# Reading a nanobody's interface with phosphoribosyl-ATP pyrophosphatase

The starting nanobody sits against its target, phosphoribosyl-ATP pyrophosphatase, mainly through CDR2.

Target: MKQSLAVKTFEDLFAELGERARTRPAGSATVAALDGGVHGLGKKILEEAGEVWLAAEHESDDALAGEISQLLYWTQVLMTARGLSLDDVYRKL

Starting nanobody: QVQLQESGGGVVGPGGSLRLACAFSGRTSDIKSMAWFRQTPGEERDFVAAIFFDIGKTSYGDFVEGRFTITRDNAKNTVNLQMNFLKPEDTADYYCAAIRGPDIVGGADYWGQGTQVTVSS

Co-folded model of the target and the binder:
Amino acid sequence: MKQSLAVKTFEDLFAELGERARTRPAGSATVAALDGGVHGLGKKILEEAGEVWLAAEHESDDALAGEISQLLYWTQVLMTARGLSLDDVYRKL
Amino acid sequence: QVQLQESGGGVVGPGGSLRLACAFSGRTSDIKSMAWFRQTPGEERDFVAAIFFDIGKTSYGDFVEGRFTITRDNAKNTVNLQMNFLKPEDTADYYCAAIRGPDIVGGADYWGQGTQVTVSS
């Protein structure tokens, strides 16, 4: 059951996506996205980056936060698809 | 928020077909996927089918065995479940569910009231 009031961190989300990828439960949006391949994930990242830009220029703070959240999700799905860990990425910051 | 209304349930003989519909309305722009679940008394809801709007893909529970098809009608804001070759085991309340926002992993955000499907000889 989704907890709409709970604050999910970037780390929490990544752990959840990793578990979904490993256990492959029926009905998982993450599993379906992974099965679509890296090409599709790259396209989604570009689309969402564009939505972030447009929201930053023309929409409310709430809409912008929503688009940023989507970009973070798709980036993590790509990381999961390529077997990157959080540390792999953090070491480059 | 988001309102979901199921229709199309009913009584049918074994081997028969039914088509369920789920109309969704309200703040629907954030809905990223729709799903069907079913439930028999005293049991947890079983996943039946999902359609993922963002990636254009579908998923089905193992018990479906190719007998059901989930589709979306964008013009009517409906999601349909075509159920063929129905078995007595498919008797259940069928619920439409919607998932929104960037929090795609996890359960559903909105549920309909359900529609009863009864398969009996």
């Amino acid at each position: 059951m989704k907890q709409s009031l709970a604050v999910k961190t970037f780390e929490d989300l990544f752990a959840e996506l990793g578990e979904r990828a490993r256990t492959r439960p029926a009905g998982s949006a993450t599993v379906a996205a992974l099965d679509g391949g890296v090409h599709g994930l790259g396209k989604k990242i570009l689309e969402e980056a564009g939505e972030v830009w447009l929201a930053a220029e023309h929409e409310s703070d709430d809409a912008l936060a929503g688009e940023i959240s989507q970009l973070l999700y798709w980036t993590q799905v790509l990381m999961t698809a390529r077997g990157l860990s959080l540390d792999d990425v953090y070491r480059k910051l | 928020q988001v309102q979901l209304q199921e229709s199309g349930g009913g009584v049918v003989g074994p081997g028969g077909s039914l088509r369920l519909a789920c109309a969704f309305s309200g703040r629907t722009s954030d809905i990223k996927s729709m799903a069907w679940f079913r439930q028999t008394p005293g049991e947890e809801r079983d996943f039946v089918a999902a359609i993922f709007f963002d990636i254009g893909k579908t998923s089905y529970g193992d018990f479906v065995e190719g007998r059901f098809t989930i589709t979306r009608d964008n013009a009517k804001n409906t999601v349909n479940l075509q159920m063929n070759f129905l078995k007595p085991e498919d008797t259940a309340d069928y619920y439409c569910a919607a998932i929104r926002g960037p929090d795609i992993v996890g359960g559903a955000d909105y549920w309909g009231q359900g529609t009863q499907v009864t398969v009996s000889s």

Numbering is sequential along each chain. Binder Phe52 lies across target Gly27, Ser28, Ala29 and Ala32, while Ile55 covers the target's helical Ala32, Ala33 and Trp74. Binder Asp54 forms a salt bridge with target Lys44, Ser59 hydrogen-bonds to target Gly27's backbone, and framework Phe47 rests on the target's Ala26–Gly27 loop.

All structures and binding effects here are computed, not measured. Each variant is built on and compared with the template, the best design so far.

## I55H

Q: CDR2's Ile55 covers target Ala32, Ala33 and Trp74. Is the histidine variant a weaker or stronger partner?

A: Weaker, the prediction says, with no reliable pose. A polar ring probably suits this greasy patch poorly.

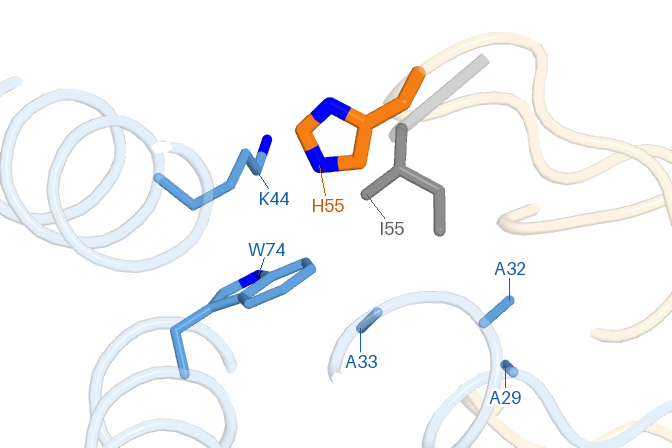
I55H near target Ala32, Ala33 and Trp74, with the old side chain gray, the new orange and target residues blue. Here and below, any dashes link polar atoms that lie close in one sampled model; a bond that most other predictions lack is treated as absent in the text.

## K57V

Q: CDR2's Lys57 grazes target Ala32 and Gly36. Does the valine variant outperform the template?

A: No, it is predicted to underperform, and its placement is uncertain. Length or positive charge may matter here.

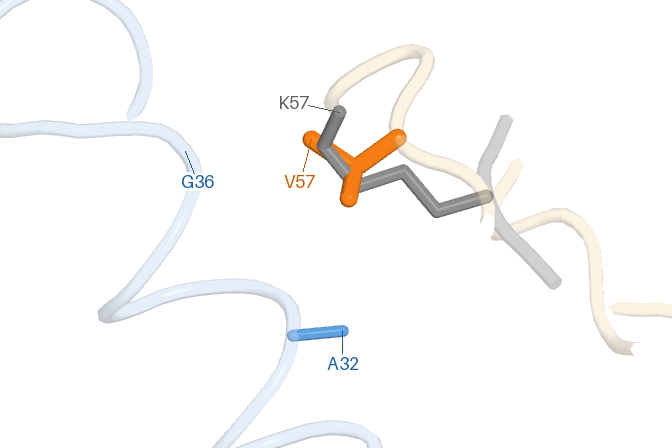
K57V beside target Ala32 and Gly36.

## D103Y + G106E

Q: In CDR3, Asp103 has no steady contact and Gly106 brushes target Arg20. How do these swaps affect the favourability of binding?

A: It is essentially unaffected in the model. Tyr103 packs against target Ala29, Tyr73 and Trp74, and Glu106 pairs with Arg20, yet these contacts bring no evident gain.

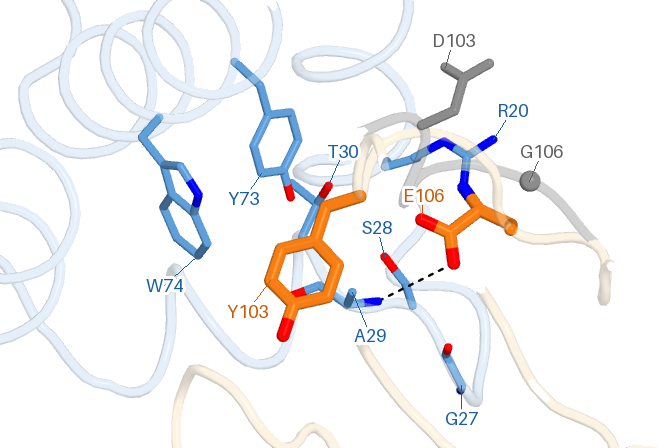
D103Y + G106E among target Arg20, Ala29, Tyr73 and Trp74.

## G101R + I104F + G106D

Q: CDR3's Gly101 and Ile104 hold nothing steadily, and Gly106 skims target Arg20. Would these swaps tighten or loosen the grip?

A: Tighten it, by prediction, so this becomes the template. Phe104 meets target Leu13 and Tyr73, Asp106 bridges to Arg20, and Arg101 finds no lasting partner. Nonpolar burial and charge pairing could both contribute.

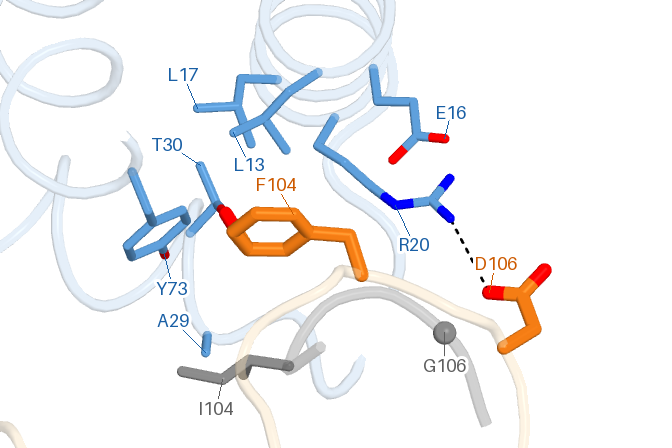
I104F + G106D near target Leu13, Arg20 and Tyr73.

## I99T + P102F + F104V

Q: In CDR3, Ile99 has no stable contact, Pro102 touches target Gln70 and Tyr73, and Phe104 touches Leu13 and Tyr73. Do these swaps compromise recognition?

A: No, predicted recognition is about the same. Thr99 stays unengaged and Val104 only grazes target Gly27. Perhaps in compensation, Phe102 adds target Ser69, binder Asp103 hydrogen-bonds to the Ala29 and Thr30 backbone, and binder Val105 meets Arg20.

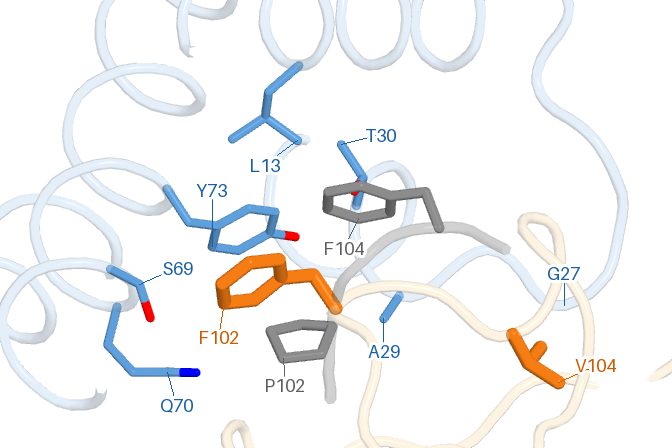
P102F + F104V near target Gly27, Ser69, Gln70 and Tyr73.

## D54N + I55M + A108V + D109E

Q: Asp54 pairs with target Lys44, and Ile55 covers Ala32, Ala33, Lys44 and Trp74; CDR3's Ala108 and Asp109 lack steady contacts. Should these swaps enter affinity maturation?

A: No; they seem to undermine predicted binding, and no dependable pose emerges. The lost charge or the reshaped side chain at 55 could be responsible.

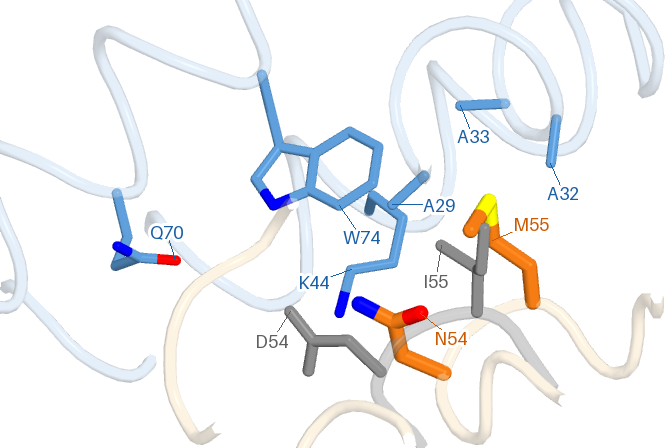
D54N + I55M near target Ala32, Lys44 and Trp74.

## F52L + P102Q + F104W

Q: Phe52 spans target Gly27 to Ala29 and Ala32, Pro102 meets Gln70 and Tyr73, and Phe104 meets Leu13 and Tyr73. Is this variant a weaker or stronger partner?

A: Much weaker, as modelled, with no settled position. Three packing residues change together, so the cause is unclear.

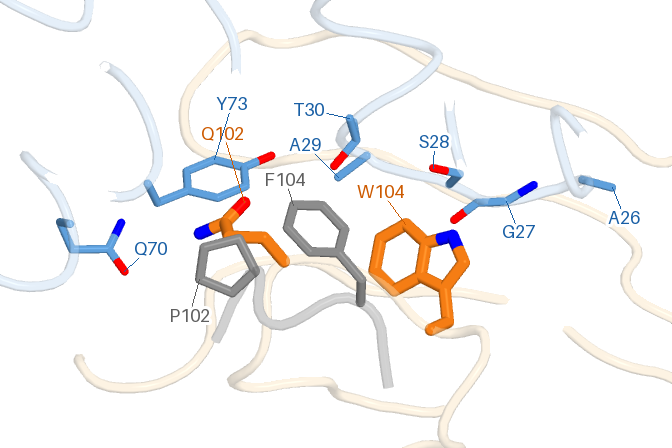
P102Q + F104W near target Ala29, Gln70 and Tyr73.

## F52L + D54Y + Y110I

Q: Phe52 rests around target Ala29, Asp54 pairs with Lys44, and CDR3's Tyr110 has no regular partner. Does this variant outperform the template?

A: No, it is expected to underperform badly, and cannot be placed reliably. Leucine may cover the target's small residues less well than a flat ring, though the acid is lost too.

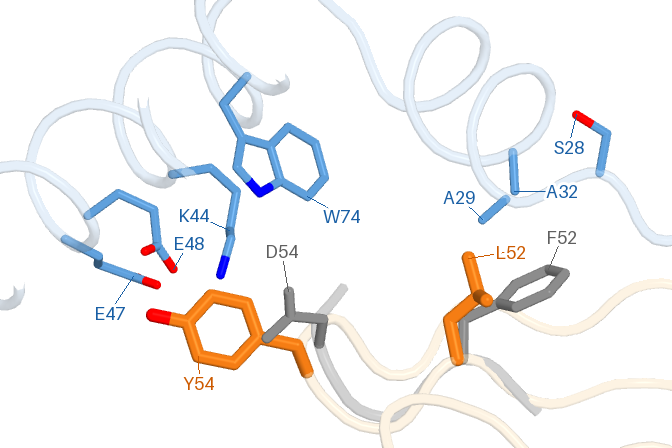
F52L + D54Y near target Ala29, Ala32 and Lys44.

## K57R + F104M + V105D + D106G

Q: Lys57 touches target Ala32, Phe104 touches Leu13 and Tyr73, Val105 holds nothing steadily, and Asp106 pairs with Arg20. What happens to the favourability of binding?

A: It goes up in the calculation, giving a new template. Arg57 hydrogen-bonds to target Ala32's backbone and lies along Asp35 and Gly36. Asp105 bridges target Lys8 and Arg20, despite nearby Glu16. These gains plausibly outweigh Met104 merely brushing Arg20 and Gly106 letting go.

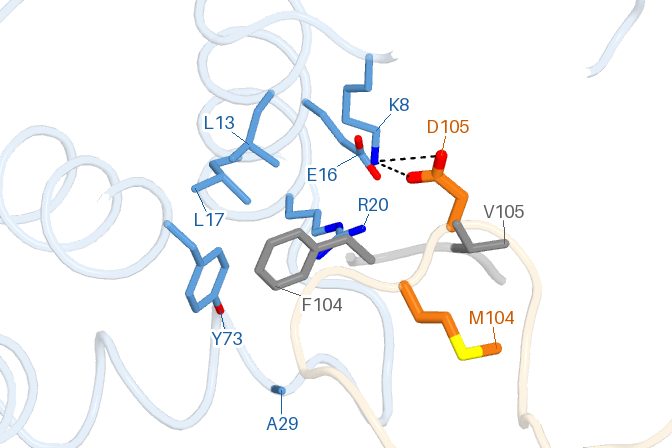
F104M + V105D near target Lys8, Glu16 and Arg20.

## F52Y + R57S + M104F

Q: Phe52 covers target Ser28, Ala29 and Ala32, Arg57 bonds to Ala32's backbone, and Met104 grazes Arg20. Would these swaps tighten or loosen the grip?

A: Loosen it greatly, the model suggests, leaving the pose unresolved. Serine probably lacks arginine's reach, and tyrosine's hydroxyl may fit poorly.

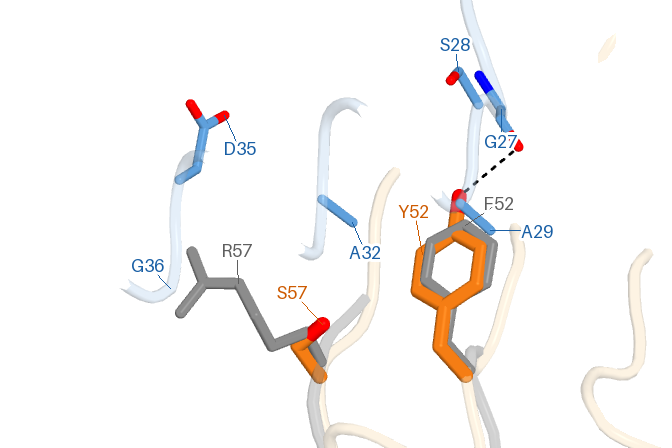
F52Y + R57S near target Ala29, Ala32 and Asp35.

## G106D

Q: Gly106 has no steady contact. Does aspartate compromise recognition?

A: No, computed recognition is essentially unaffected. Asp106 gains a salt bridge to target Arg20 as binder Asp105 loses its own, which looks like a trade. Binder Met104 also picks up target Leu13.

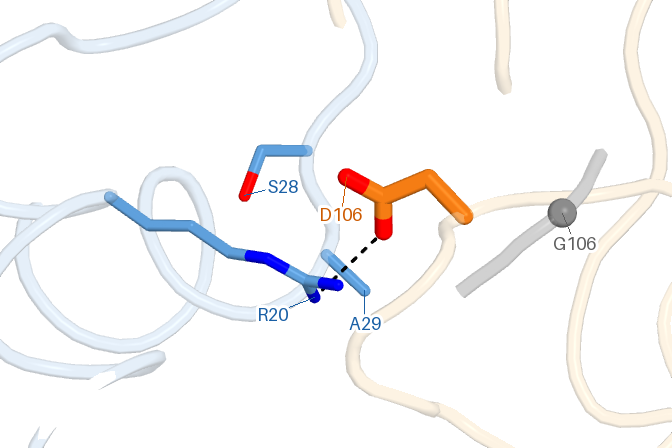
G106D beside target Arg20.

## F52Y + S59K + P102E + D105N

Q: Phe52 covers the target's Ala29 patch, CDR2's Ser59 skims Gly27, Pro102 touches Tyr73, and Asp105 bridges Lys8 and Arg20. Should these swaps enter affinity maturation?

A: No; predicted binding falls sharply, without a trustworthy pose. Altering the ring at 52 and neutralising Asp105 are both suspects.

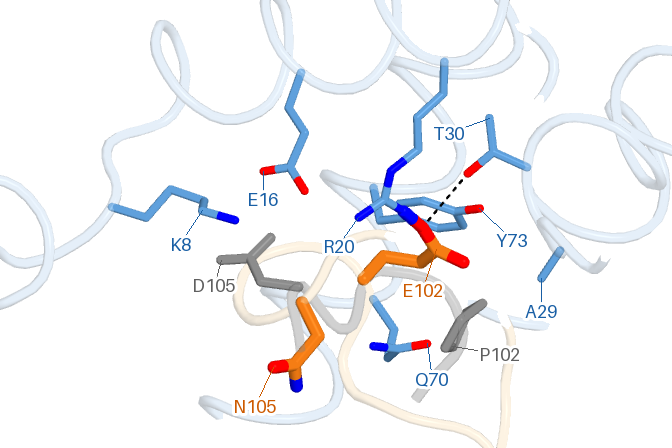
P102E + D105N near target Lys8, Arg20 and Tyr73.

## R57S + M104F

Q: Arg57 holds target Ala32, Asp35 and Gly36, while Met104 brushes Arg20. Is this variant a weaker or stronger partner?

A: Far weaker, by prediction. Ser57 only grazes Ala32, Phe104 lands on target Gly27, and binder Asp105 is no longer near target Glu16. Losing arginine's hydrogen bond and packing is the likelier cause, though not isolated.

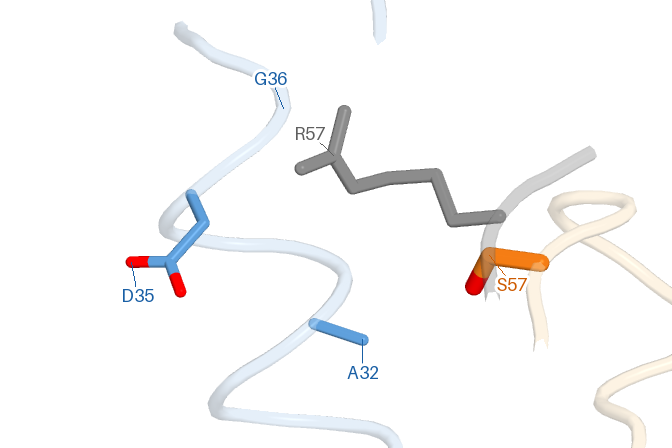
R57S beside target Ala32, Asp35 and Gly36.

## F52Y + I55V + R57Y + D103G

Q: Phe52, Ile55 and Arg57 converge on target Ala32, while Asp103 lightly touches Glu16, Arg20 and Tyr73. Does this variant outperform the template?

A: No, it falls far short in the model, with no convincing placement. Changing so much around Ala32 probably spoils CDR2's fit.

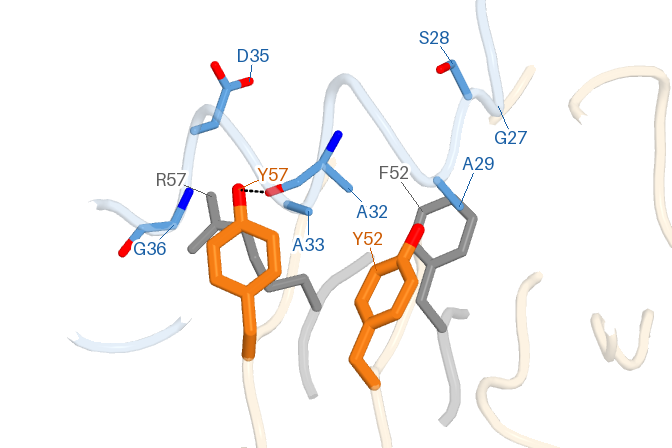
F52Y + R57Y near target Ala29, Ala32 and Gly36.

## M104F + A108Y

Q: Met104 skims target Arg20, and Ala108 has no lasting contact. How is the favourability of binding affected?

A: It is predicted to rise, and the template takes both swaps. Phe104 packs against target Ser69, Gln70 and Tyr73, its backbone hydrogen-bonding to Lys8 and Arg20. Tyr108 bonds to target Gly27's backbone. Together they apparently outweigh the salt bridges lost from binder Asp54 to Lys44 and binder Asp105 to Arg20.

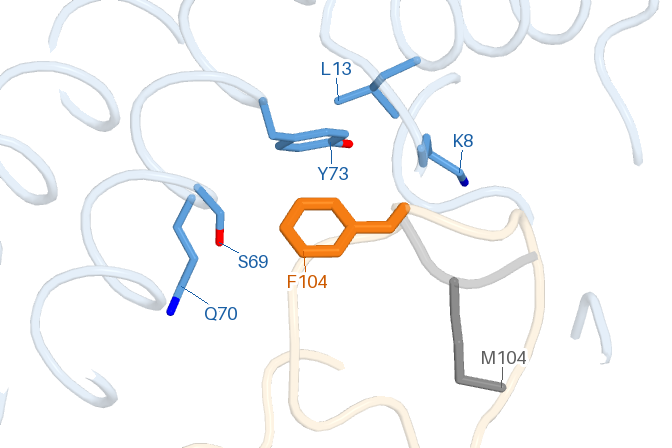
M104F near target Ser69, Gln70 and Tyr73.

## G106D

Q: Gly106 now brushes target Arg20. Would aspartate tighten or loosen this template's grip?

A: Loosen it, according to the model. Asp106 pairs with Arg20 and hydrogen-bonds to target Ser28, while binder Asp54 and Arg101 gain bridges to target Lys44 and Glu67. Binder Pro102 leaves target Gln70, but the contacts do not readily explain the decline.

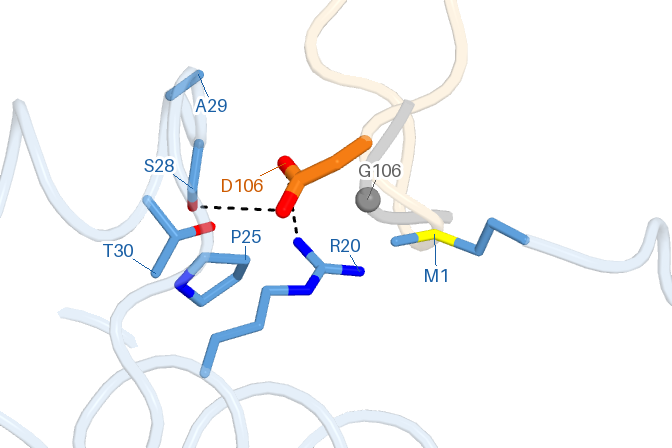
G106D beside target Arg20 and Ser28.

## R57S + P102V + F104R

Q: Arg57 bonds to target Ala32, while Pro102 and Phe104 both meet Gln70 and Tyr73. Do these swaps compromise recognition?

A: Yes, severely, in the prediction, and the pose becomes uncertain. Probably both loops suffer, as CDR2 loses its arginine and CDR3 trades a ring for a positive charge near target Lys8 and Arg20.

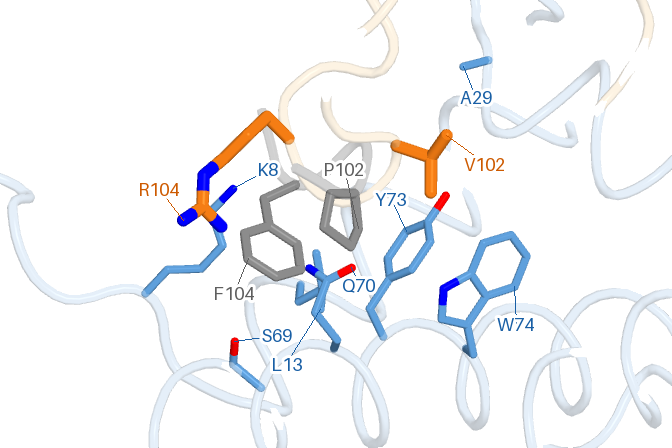
P102V + F104R near target Lys8, Gln70 and Tyr73.

## P102D

Q: Pro102 rests against target Gln70 and Tyr73. Should aspartate enter affinity maturation?

A: Yes; it greatly boosts predicted binding and is kept. Asp102 itself hardly touches Gln70, but binder Arg101 now bridges target Glu48 and Glu67 and makes a backbone hydrogen bond with Gln70. The swap may let the loop rearrange to present that arginine.

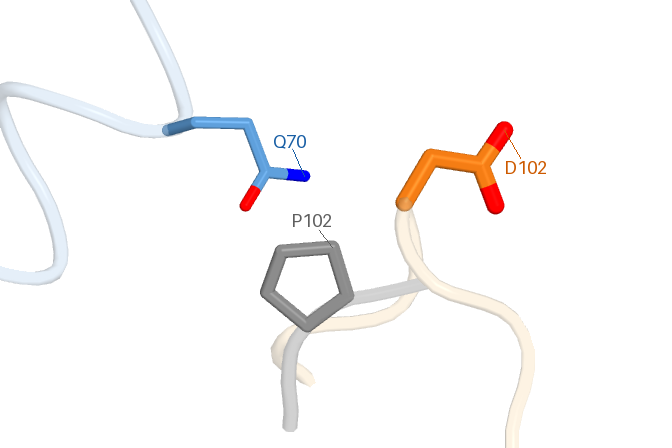
P102D beside target Gln70.

## What the target wants

That last variant is the best overall, confidently posed and predicted to bind far better than the start. It carries K57R + G101R + P102D + I104F + V105D + A108Y.

Final nanobody: QVQLQESGGGVVGPGGSLRLACAFSGRTSDIKSMAWFRQTPGEERDFVAAIFFDIGRTSYGDFVEGRFTITRDNAKNTVNLQMNFLKPEDTADYYCAAIRRDDFDGGYDYWGQGTQVTVSS

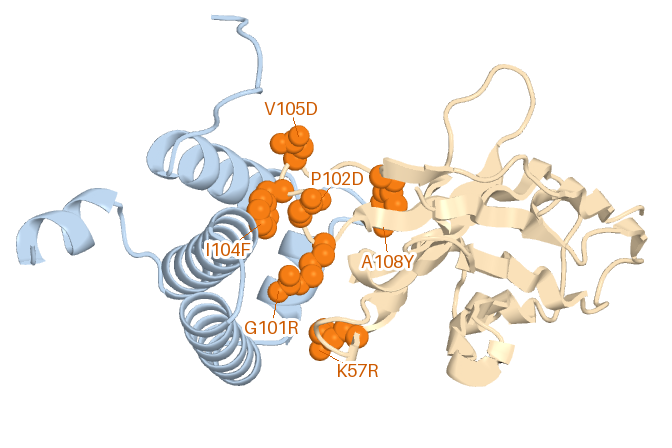
The final complex, target pale blue and binder pale orange, with side chains changed from the start as orange spheres.

Around the target's Ala26–Gly36 stretch and Trp74, the predictions favor nonpolar cover from binder Phe47, Phe52 and Ile55, with long Arg57 reaching Ala32's backbone. In CDR3 they favor Arg101 facing target Glu48 and Glu67, with Asp102 beside it, and aromatic Phe104 against target Ser69, Gln70 and Tyr73. Binder Asp105 supplies an acid for target Lys8, and Tyr108 a hydrogen bond to target Gly27.

They disfavor histidine at binder position 55, short side chains at 57 and, once Phe104 and Tyr108 are in place, aspartate at 106. Replacing Phe52 also looks risky, though it is never changed alone. An extra salt bridge is not enough to justify a swap, because the rest of the loop may shift with it.